# A helical minibinder on the strands and loops of a DUF4279 protein

The surface covered by this binder is a set of beta strands bordered by loops, with a mixture of hydrophobic, polar and charged side chains. It belongs to a DUF4279 domain-containing protein from Bradyrhizobium.

Target sequence: MVTPPRFLNLDLVLKSNSDLSALVAHLDQRVMVIAHQEFERQFLLVLELASEAPAQDAQWCTHQFLAIIDEFPDAMRALWQECTSRTFCYGFAGGCDDPALDATIPADMLLQIGRVGADIGITVYPHRPD

The binder has 90 residues and meets the target mainly through its second and third helices.

Starting binder sequence: MEKFEETLRKIIKRLGDFAKGMANRFALKVYYRARDLLDMVLEAGKLTEEARLLKDDIVNNIKKYIAPKMPEEDRKEILKDLEELEEAAN

Modelled complex:
Amino acid sequence: MVTPPRFLNLDLVLKSNSDLSALVAHLDQRVMVIAHQEFERQFLLVLELASEAPAQDAQWCTHQFLAIIDEFPDAMRALWQECTSRTFCYGFAGGCDDPALDATIPADMLLQIGRVGADIGITVYPHRPD
Amino acid sequence: MEKFEETLRKIIKRLGDFAKGMANRFALKVYYRARDLLDMVLEAGKLTEEARLLKDDIVNNIKKYIAPKMPEEDRKEILKDLEELEEAAN
């Protein structure tokens, strides 16, 4: 079996002191809600794009989320701005075979991520033999 | 604790088979997260608060986004395993 490294997904990770349920409702079926946790009025929301696009790579996922954020109405932008942290977290499966995985986020997208006040995170899941 | 571990291993097996057979990237991610959960529980010897939060995320992700895409028999079995997992977590 051939198991090269591969891109899995982009998670948009948000932390806030405010309830983010309205943002979930606004996004509706455009996203999957991976985590929506509350503990002592601290909220974690983790989102991924709904997985219908056939050719999803790191750039495509980044572009889609940036477009969604750019289109936020004022109420959603206020919730976004109130977040205490915002992360574009890129997930990868480690592999044990060729080829190496190349993933590039163009400079203009990096600027846009910074302009919306977000960090970049990277998670690599180690290869686990069955 | 033994029941929790046993049930989690069943879920991991089913997730792995589905993710690889269907080339489903999200299921593969949840499979890796479920294996992380197993490692956390084995290392700590108990279901810590951190592990409990991860378990809740995994259970919800499977119910909402993975199980509906499975063949009916596989769906019934994984949902049953999830119920057993939750019972063993108490």

Every structure and binding outcome here comes from computation rather than from experiment. Each trial mutates the parent sequence, meaning the best design so far, and is compared with it.

## Helix 1 and the face over the strands

Is T7I an upgrade over the parent sequence for binding? No, it's predicted to be a sideways move. Neither threonine nor isoleucine at this helix 1 position keeps a steady contact with the target. Elsewhere, binder Lys69 gains a salt bridge to target Glu52, while binder Arg35 loses one to target Asp130. Thr7 stays.

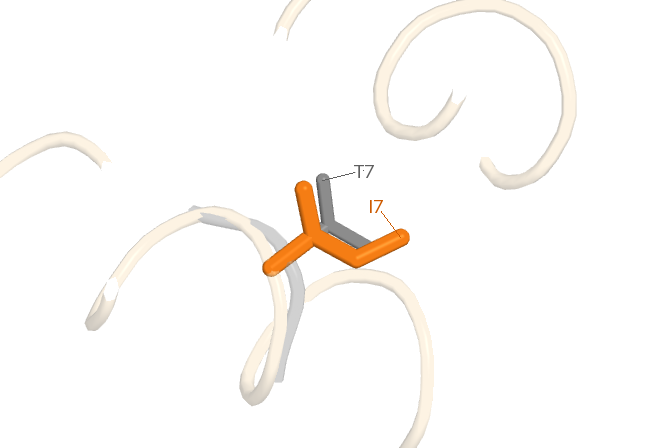
T7I has no target residue near enough to draw; close-ups show the old side chain in gray, the new one in orange and target residues in blue. The close-ups each come from a single predicted structure, whose polar contacts are dashed; the text counts only contacts that most of the models share.

What's the verdict on K29R/Y31Q/Y65I? Unfavourable, with far weaker predicted binding. On helix 2 of the parent sequence, Lys29 forms salt bridges with target Asp11 and Glu48, and Tyr31 hydrogen-bonds to target Asp130. On helix 3, Tyr65 lies against target Met32 and Val33 and hydrogen-bonds to the latter's backbone. The variant cannot be placed on the target with confidence, so its contacts are unknown, and no single mutation can take the blame.

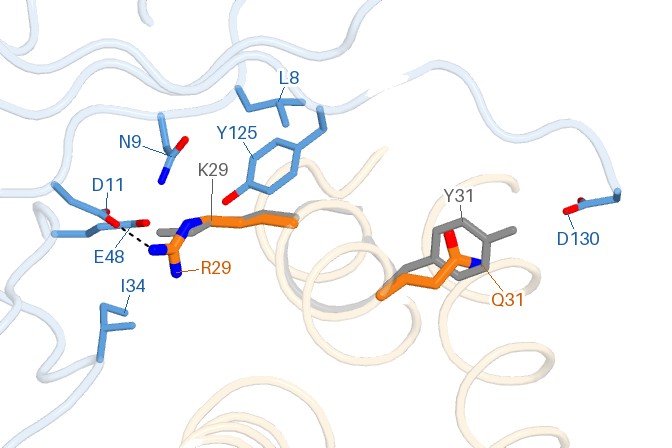
K29R and Y31Q are shown with target residues including Asp11, Glu48 and Asp130.

Would swapping the parent sequence for the K29N variant improve our binder? No, the model predicts a setback. Binder Lys29 rests against target Asn9 while pairing with Asp11 and Glu48, whereas asparagine offers only a hydrogen bond to Glu48. A short, neutral amide is probably a poor substitute for a long, positive side chain at this acidic spot.

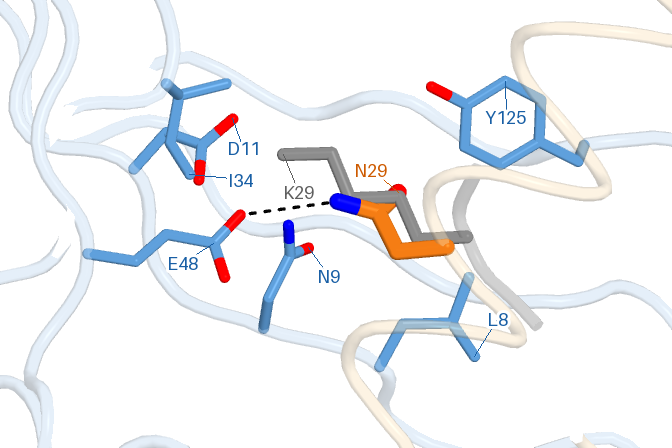
K29N is shown with target residues including Asn9, Asp11 and Glu48.

Is N61M an upgrade for binding? No, it's a predicted downgrade. Asparagine and methionine at this helix 3 position both touch target Ile34, so the more hydrophobic side chain finds no new partner. Binder Glu49 gains contact with target Phe39, and binder Tyr31 loses its hydrogen bond to target Asp130. These shifts do not clearly explain the result.

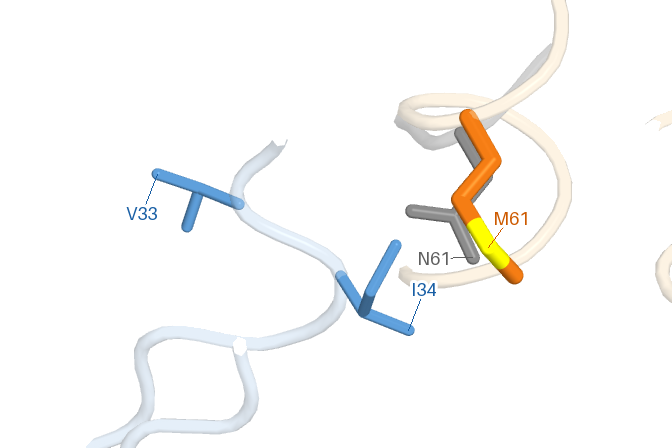
N61M is shown beside target Val33 and Ile34.

What's the verdict on F26Y? Unfavourable: modelled binding weakens. Either ring on helix 2 sits against target Met32, Ile34 and Glu48. Among the changes elsewhere, binder Lys29 and Asn61 gain hydrogen bonds, while binder Tyr31 loses its bond to target Asp130. The contacts give no clear cause, though tyrosine's added hydroxyl may be costly to bury in this partly hydrophobic patch.

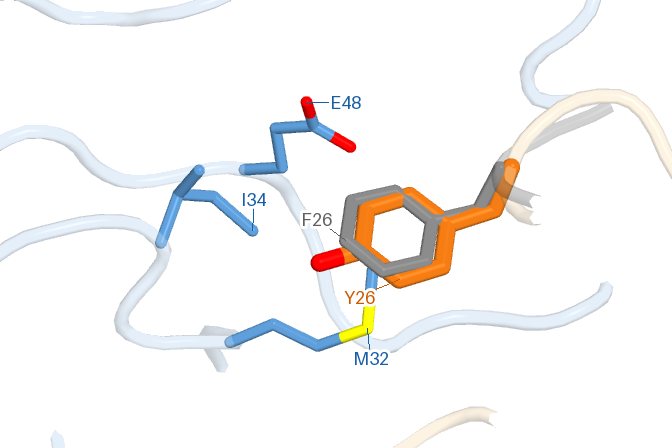
F26Y is shown with target Met32, Ile34 and Glu48.

Would switching to K29L/R33D/L53M improve binding? No, a setback is predicted, and the binder adopts a different pose. Binder Leu29 lies against target Phe39 and Leu44, with the lysine's salt bridges gone. On helix 2, Arg33 gives up target Tyr125, and the aspartate replacing it sits near the like charge of target Glu40. Position 53 on helix 3 grazes target Arg41 instead of Gln37. Losing positive charge may unseat helix 2, but the mutations' effects cannot be separated.

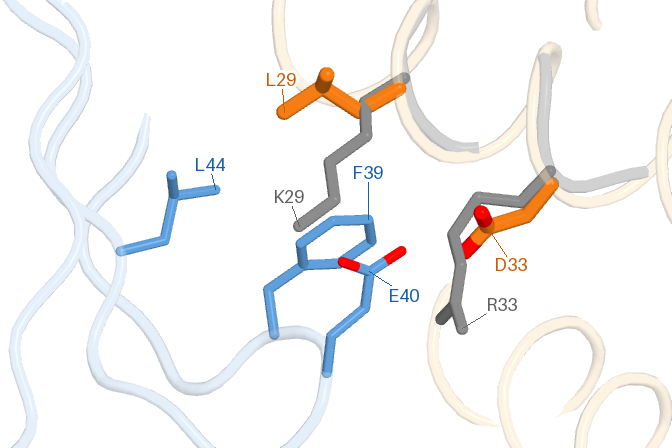
K29L and R33D are shown with target Phe39, Glu40 and Leu44, with the old binder laid onto the new pose.

## Around the target's charged side chains

Is A23D an upgrade over the parent sequence? Yes, it's a predicted upgrade. Ala23, in the binder loop before helix 2, has no lasting target contact, while aspartate forms a salt bridge with target Arg6. That arginine lies near binder Arg25 in the starting design, so a negative charge plausibly suits this positive neighbourhood. Binder Glu49 also meets target Phe39, and binder Asn61 hydrogen-bonds to the backbone of target Ile34. A23D is carried forward.

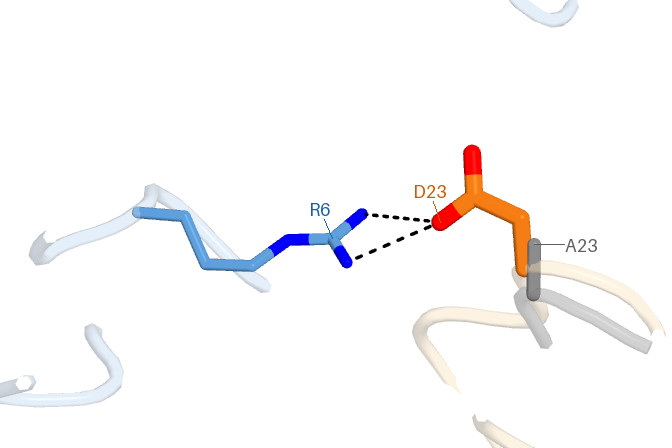
A23D is shown with target Arg6.

What's the verdict on K29R alone? Unfavourable, with weaker computed binding. Arginine keeps the salt bridges to target Asp11 and Glu48 but loses the lysine's packing against target Asn9 and Tyr125. Binder Asn61 gains a hydrogen bond to the backbone of target Val33. The site seems to select for shape as well as charge, and arginine's broad, flat tip may fit less well.

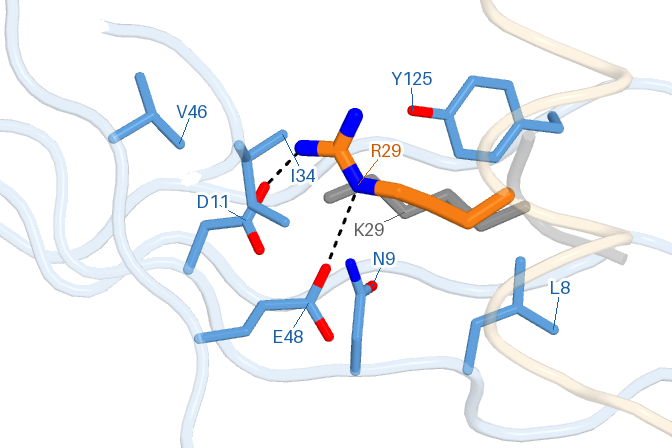
K29R is shown with target residues including Asn9, Asp11, Glu48 and Tyr125.

Would swapping the parent sequence for the R35Y variant improve our binder? Yes, the model predicts an improvement. Arg35 on helix 2 hydrogen-bonds to the backbone of target Pro129 but also presses against target Arg128, bringing like charges together. Tyrosine keeps the packing on Arg128, which binder Tyr31 now joins, although the backbone bond is absent in this model. Relief from repulsion is the likely benefit, and aromatic rings generally pack well against arginine. R35Y joins the parent sequence.

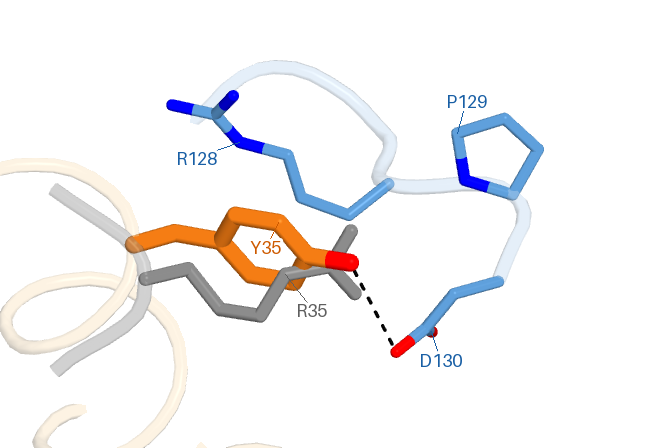
R35Y is shown with target Arg128, Pro129 and Asp130.

Is D23Y an upgrade for binding? No, it's a computed downgrade. The binder loop loses its salt bridge to target Arg6, and tyrosine finds no steady partner, although binder Leu28 now touches that arginine. Since alanine also ranks below aspartate here, the negative charge appears to be what counts. Asp23 stays.

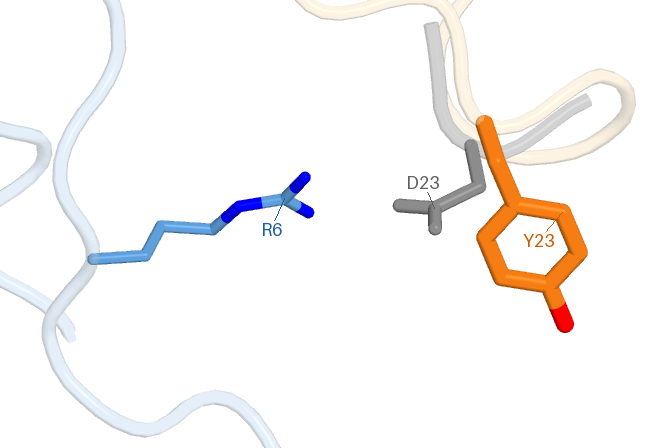
D23Y is shown with target Arg6.

## The hydrophobic patch and its acidic neighbours

What's the verdict on Y65V? Unfavourable: binding is expected to weaken. Valine on helix 3 still touches target Met32, but its side chain cannot reproduce tyrosine's hydrogen bond to the backbone of target Val33. Binder Asn61 also loses contact with target Ile34. Tyrosine probably suits this strand because it combines a hydrophobic ring with a far-reaching hydroxyl.

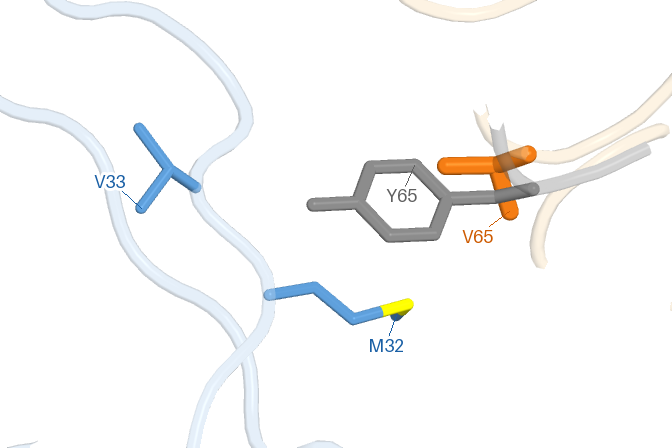
Y65V is shown with target Met32 and Val33.

Would moving to R33F/D39Q/Y65M improve binding? No, it's a large predicted setback. Binder position 33 trades target Tyr125 for Ile34, and neutral Gln39 on helix 2 loses the aspartate's salt bridge to target Arg128. Binder Met65 keeps target Met32 but lacks the backbone hydrogen bond. In addition, binder Asp36 parts from target Arg128, and binder Asn61 from target Ile34. The losses on both helices probably add up, though each mutation's share is unknown.

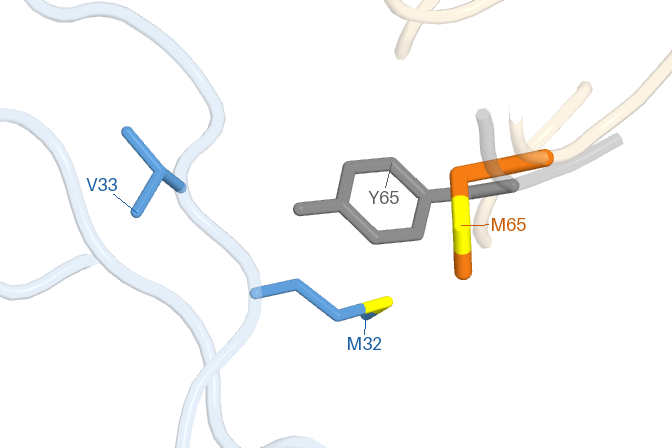
Y65M is shown with target Met32 and Val33.

Is K29R an upgrade now that the parent sequence carries Tyr35? No, it's again a predicted downgrade. This time arginine retains contact with target Asn9 along with the salt bridges to Asp11 and Glu48, but it still misses target Tyr125. Binder Asn61 also slips off target Ile34. The preference for lysine holds in both backgrounds.

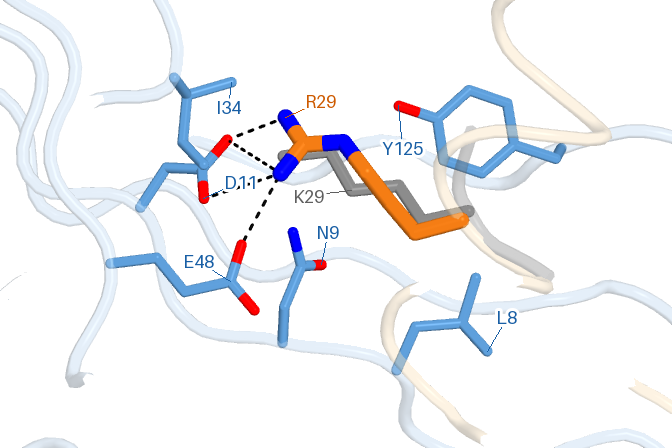
K29R is shown among target residues including Asn9, Asp11, Ile34, Glu48 and Tyr125.

What's the verdict on F26R/K29R/Y65W? Strongly unfavourable, with much weaker modelled binding. Binder Arg26 keeps target Met32 but leaves Ile34 and Glu48, instead forming a salt bridge with target Glu52 and hydrogen bonds to the backbone of Ala50 and Ser51. Binder Arg29 retains the lysine's partners and adds a hydrogen bond to target Tyr125. Binder Trp65 touches target Met32 without bonding to Val33. The new polar contacts apparently cannot repay what is lost, although this trial isolates no single cause.

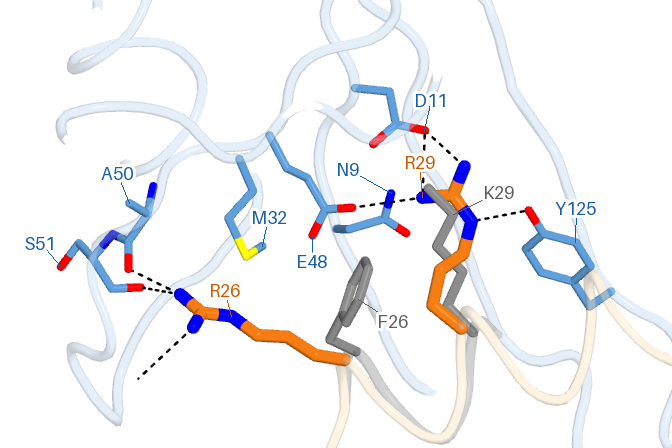
K29R and F26R are shown with target residues including Asp11, Met32, Glu48, Ala50, Ser51 and Tyr125.

## Beside the target's terminal segments

Would swapping the parent sequence for G21K/L28E/K64N improve our binder? Yes, an improvement is predicted. On helix 2, Glu28 preserves leucine's packing against target Leu8 and adds a salt bridge to target Arg6. Position 21 on helix 1 and position 64 on helix 3 have no steady target contact before or after. Glutamate, with its carbon stem and acidic tip, offers the most visible explanation, but it is not tested alone. All three mutations are carried forward.

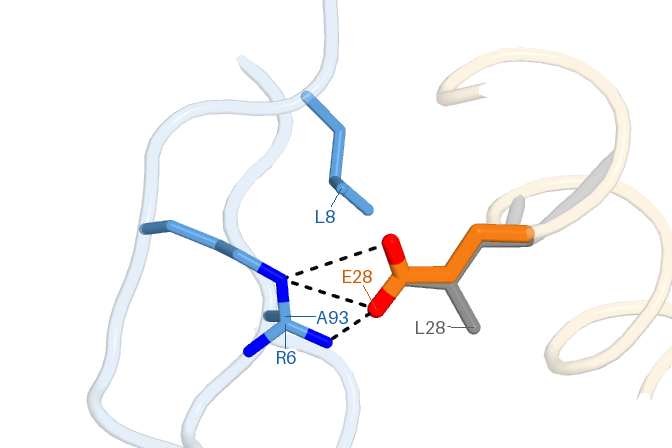
L28E is shown with target Arg6, Leu8 and Ala93.

Is E28N/K29V/Y35L an upgrade over the parent sequence? No, it's a steep predicted downgrade. Binder Asn28 still touches target Leu8, binder Val29 meets target Leu8 and Asn9, and binder Leu35 stays against target Arg128. However, these positions lose the salt bridges to target Arg6, Asp11 and Glu48, along with the hydrogen bond that Tyr35 now makes to the backbone of target Pro129. Binder Tyr31 and Tyr32 also leave target Arg128. Taken together, the changes suggest that packing cannot replace matched charges here.

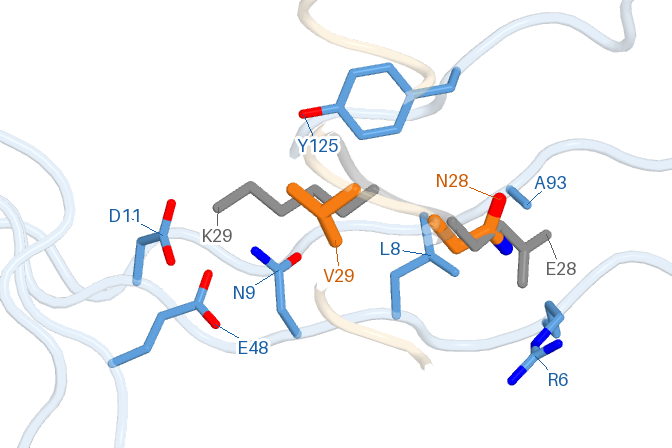
K29V and E28N are shown with target residues including Arg6, Leu8, Asn9, Asp11 and Glu48.

What's the verdict on K20M? Neutral: predicted binding is about the same. Methionine on helix 1 keeps the lysine's contact with target Met1 and drops its salt bridge to target Asp130. That pairing seems to contribute little, perhaps because a chain end tends to be mobile and exposed to water. Lys20 stays.

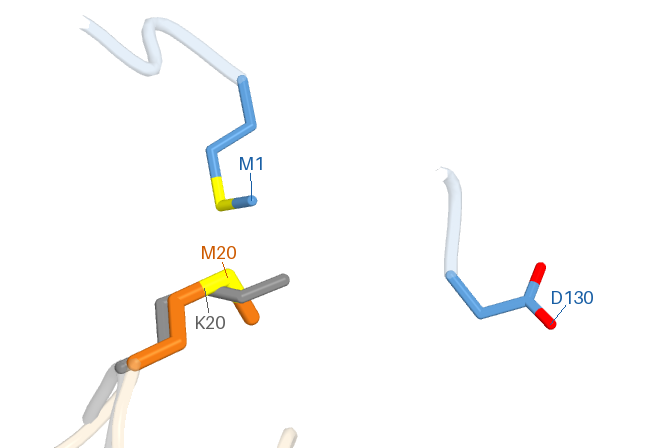
K20M is shown with target Met1 and Asp130.

## What this surface asks of a binder

The best design of the series carries G21K/A23D/L28E/R35Y/K64N. Its interface is modelled with confidence, and its predicted binding is far better than that of the starting design.

Final binder sequence: MEKFEETLRKIIKRLGDFAKKMDNRFAEKVYYRAYDLLDMVLEAGKLTEEARLLKDDIVNNIKNYIAPKMPEEDRKEILKDLEELEEAAN

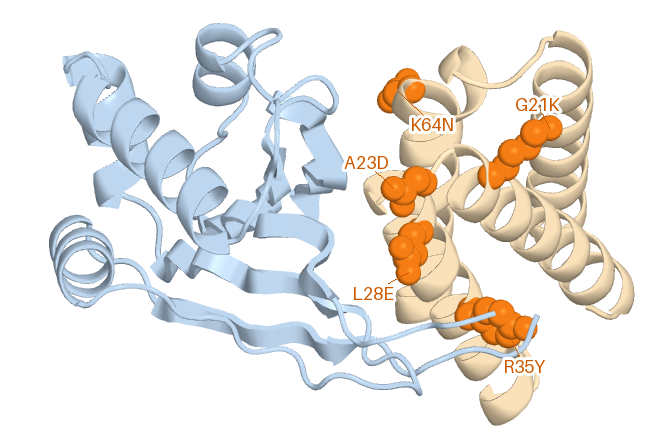
The whole final complex shows the target in pale blue and the binder in pale orange, with side chains that differ from the start as orange spheres.

The predictions favour an interface centred on binder helix 2. Position 29 needs lysine to pair with target Asp11 and Glu48 while fitting against Asn9 and Tyr125; every variant replacing it ranks lower. Position 26 does best with phenylalanine against target Met32 and Ile34. On helix 3, the models prefer Asn61 to methionine, and favour Tyr65, which bonds to the backbone of target Val33.

Near target Arg6, the predictions favour acidic side chains. Binder Asp23 helps as a single mutation, although binder Glu28 holds the salt bridge in the final model. Around target Arg128, the favoured arrangement combines binder Tyr31, Tyr32 and Tyr35 with the negative charges of Asp36 and Asp39.

The models argue against placing a positive charge beside target Arg128, making binder position 26 more polar, or giving up the backbone hydrogen bond from position 65. They also caution against assuming that a similar side chain will do, since even lysine to arginine and phenylalanine to tyrosine weaken predicted binding at the centre of this interface.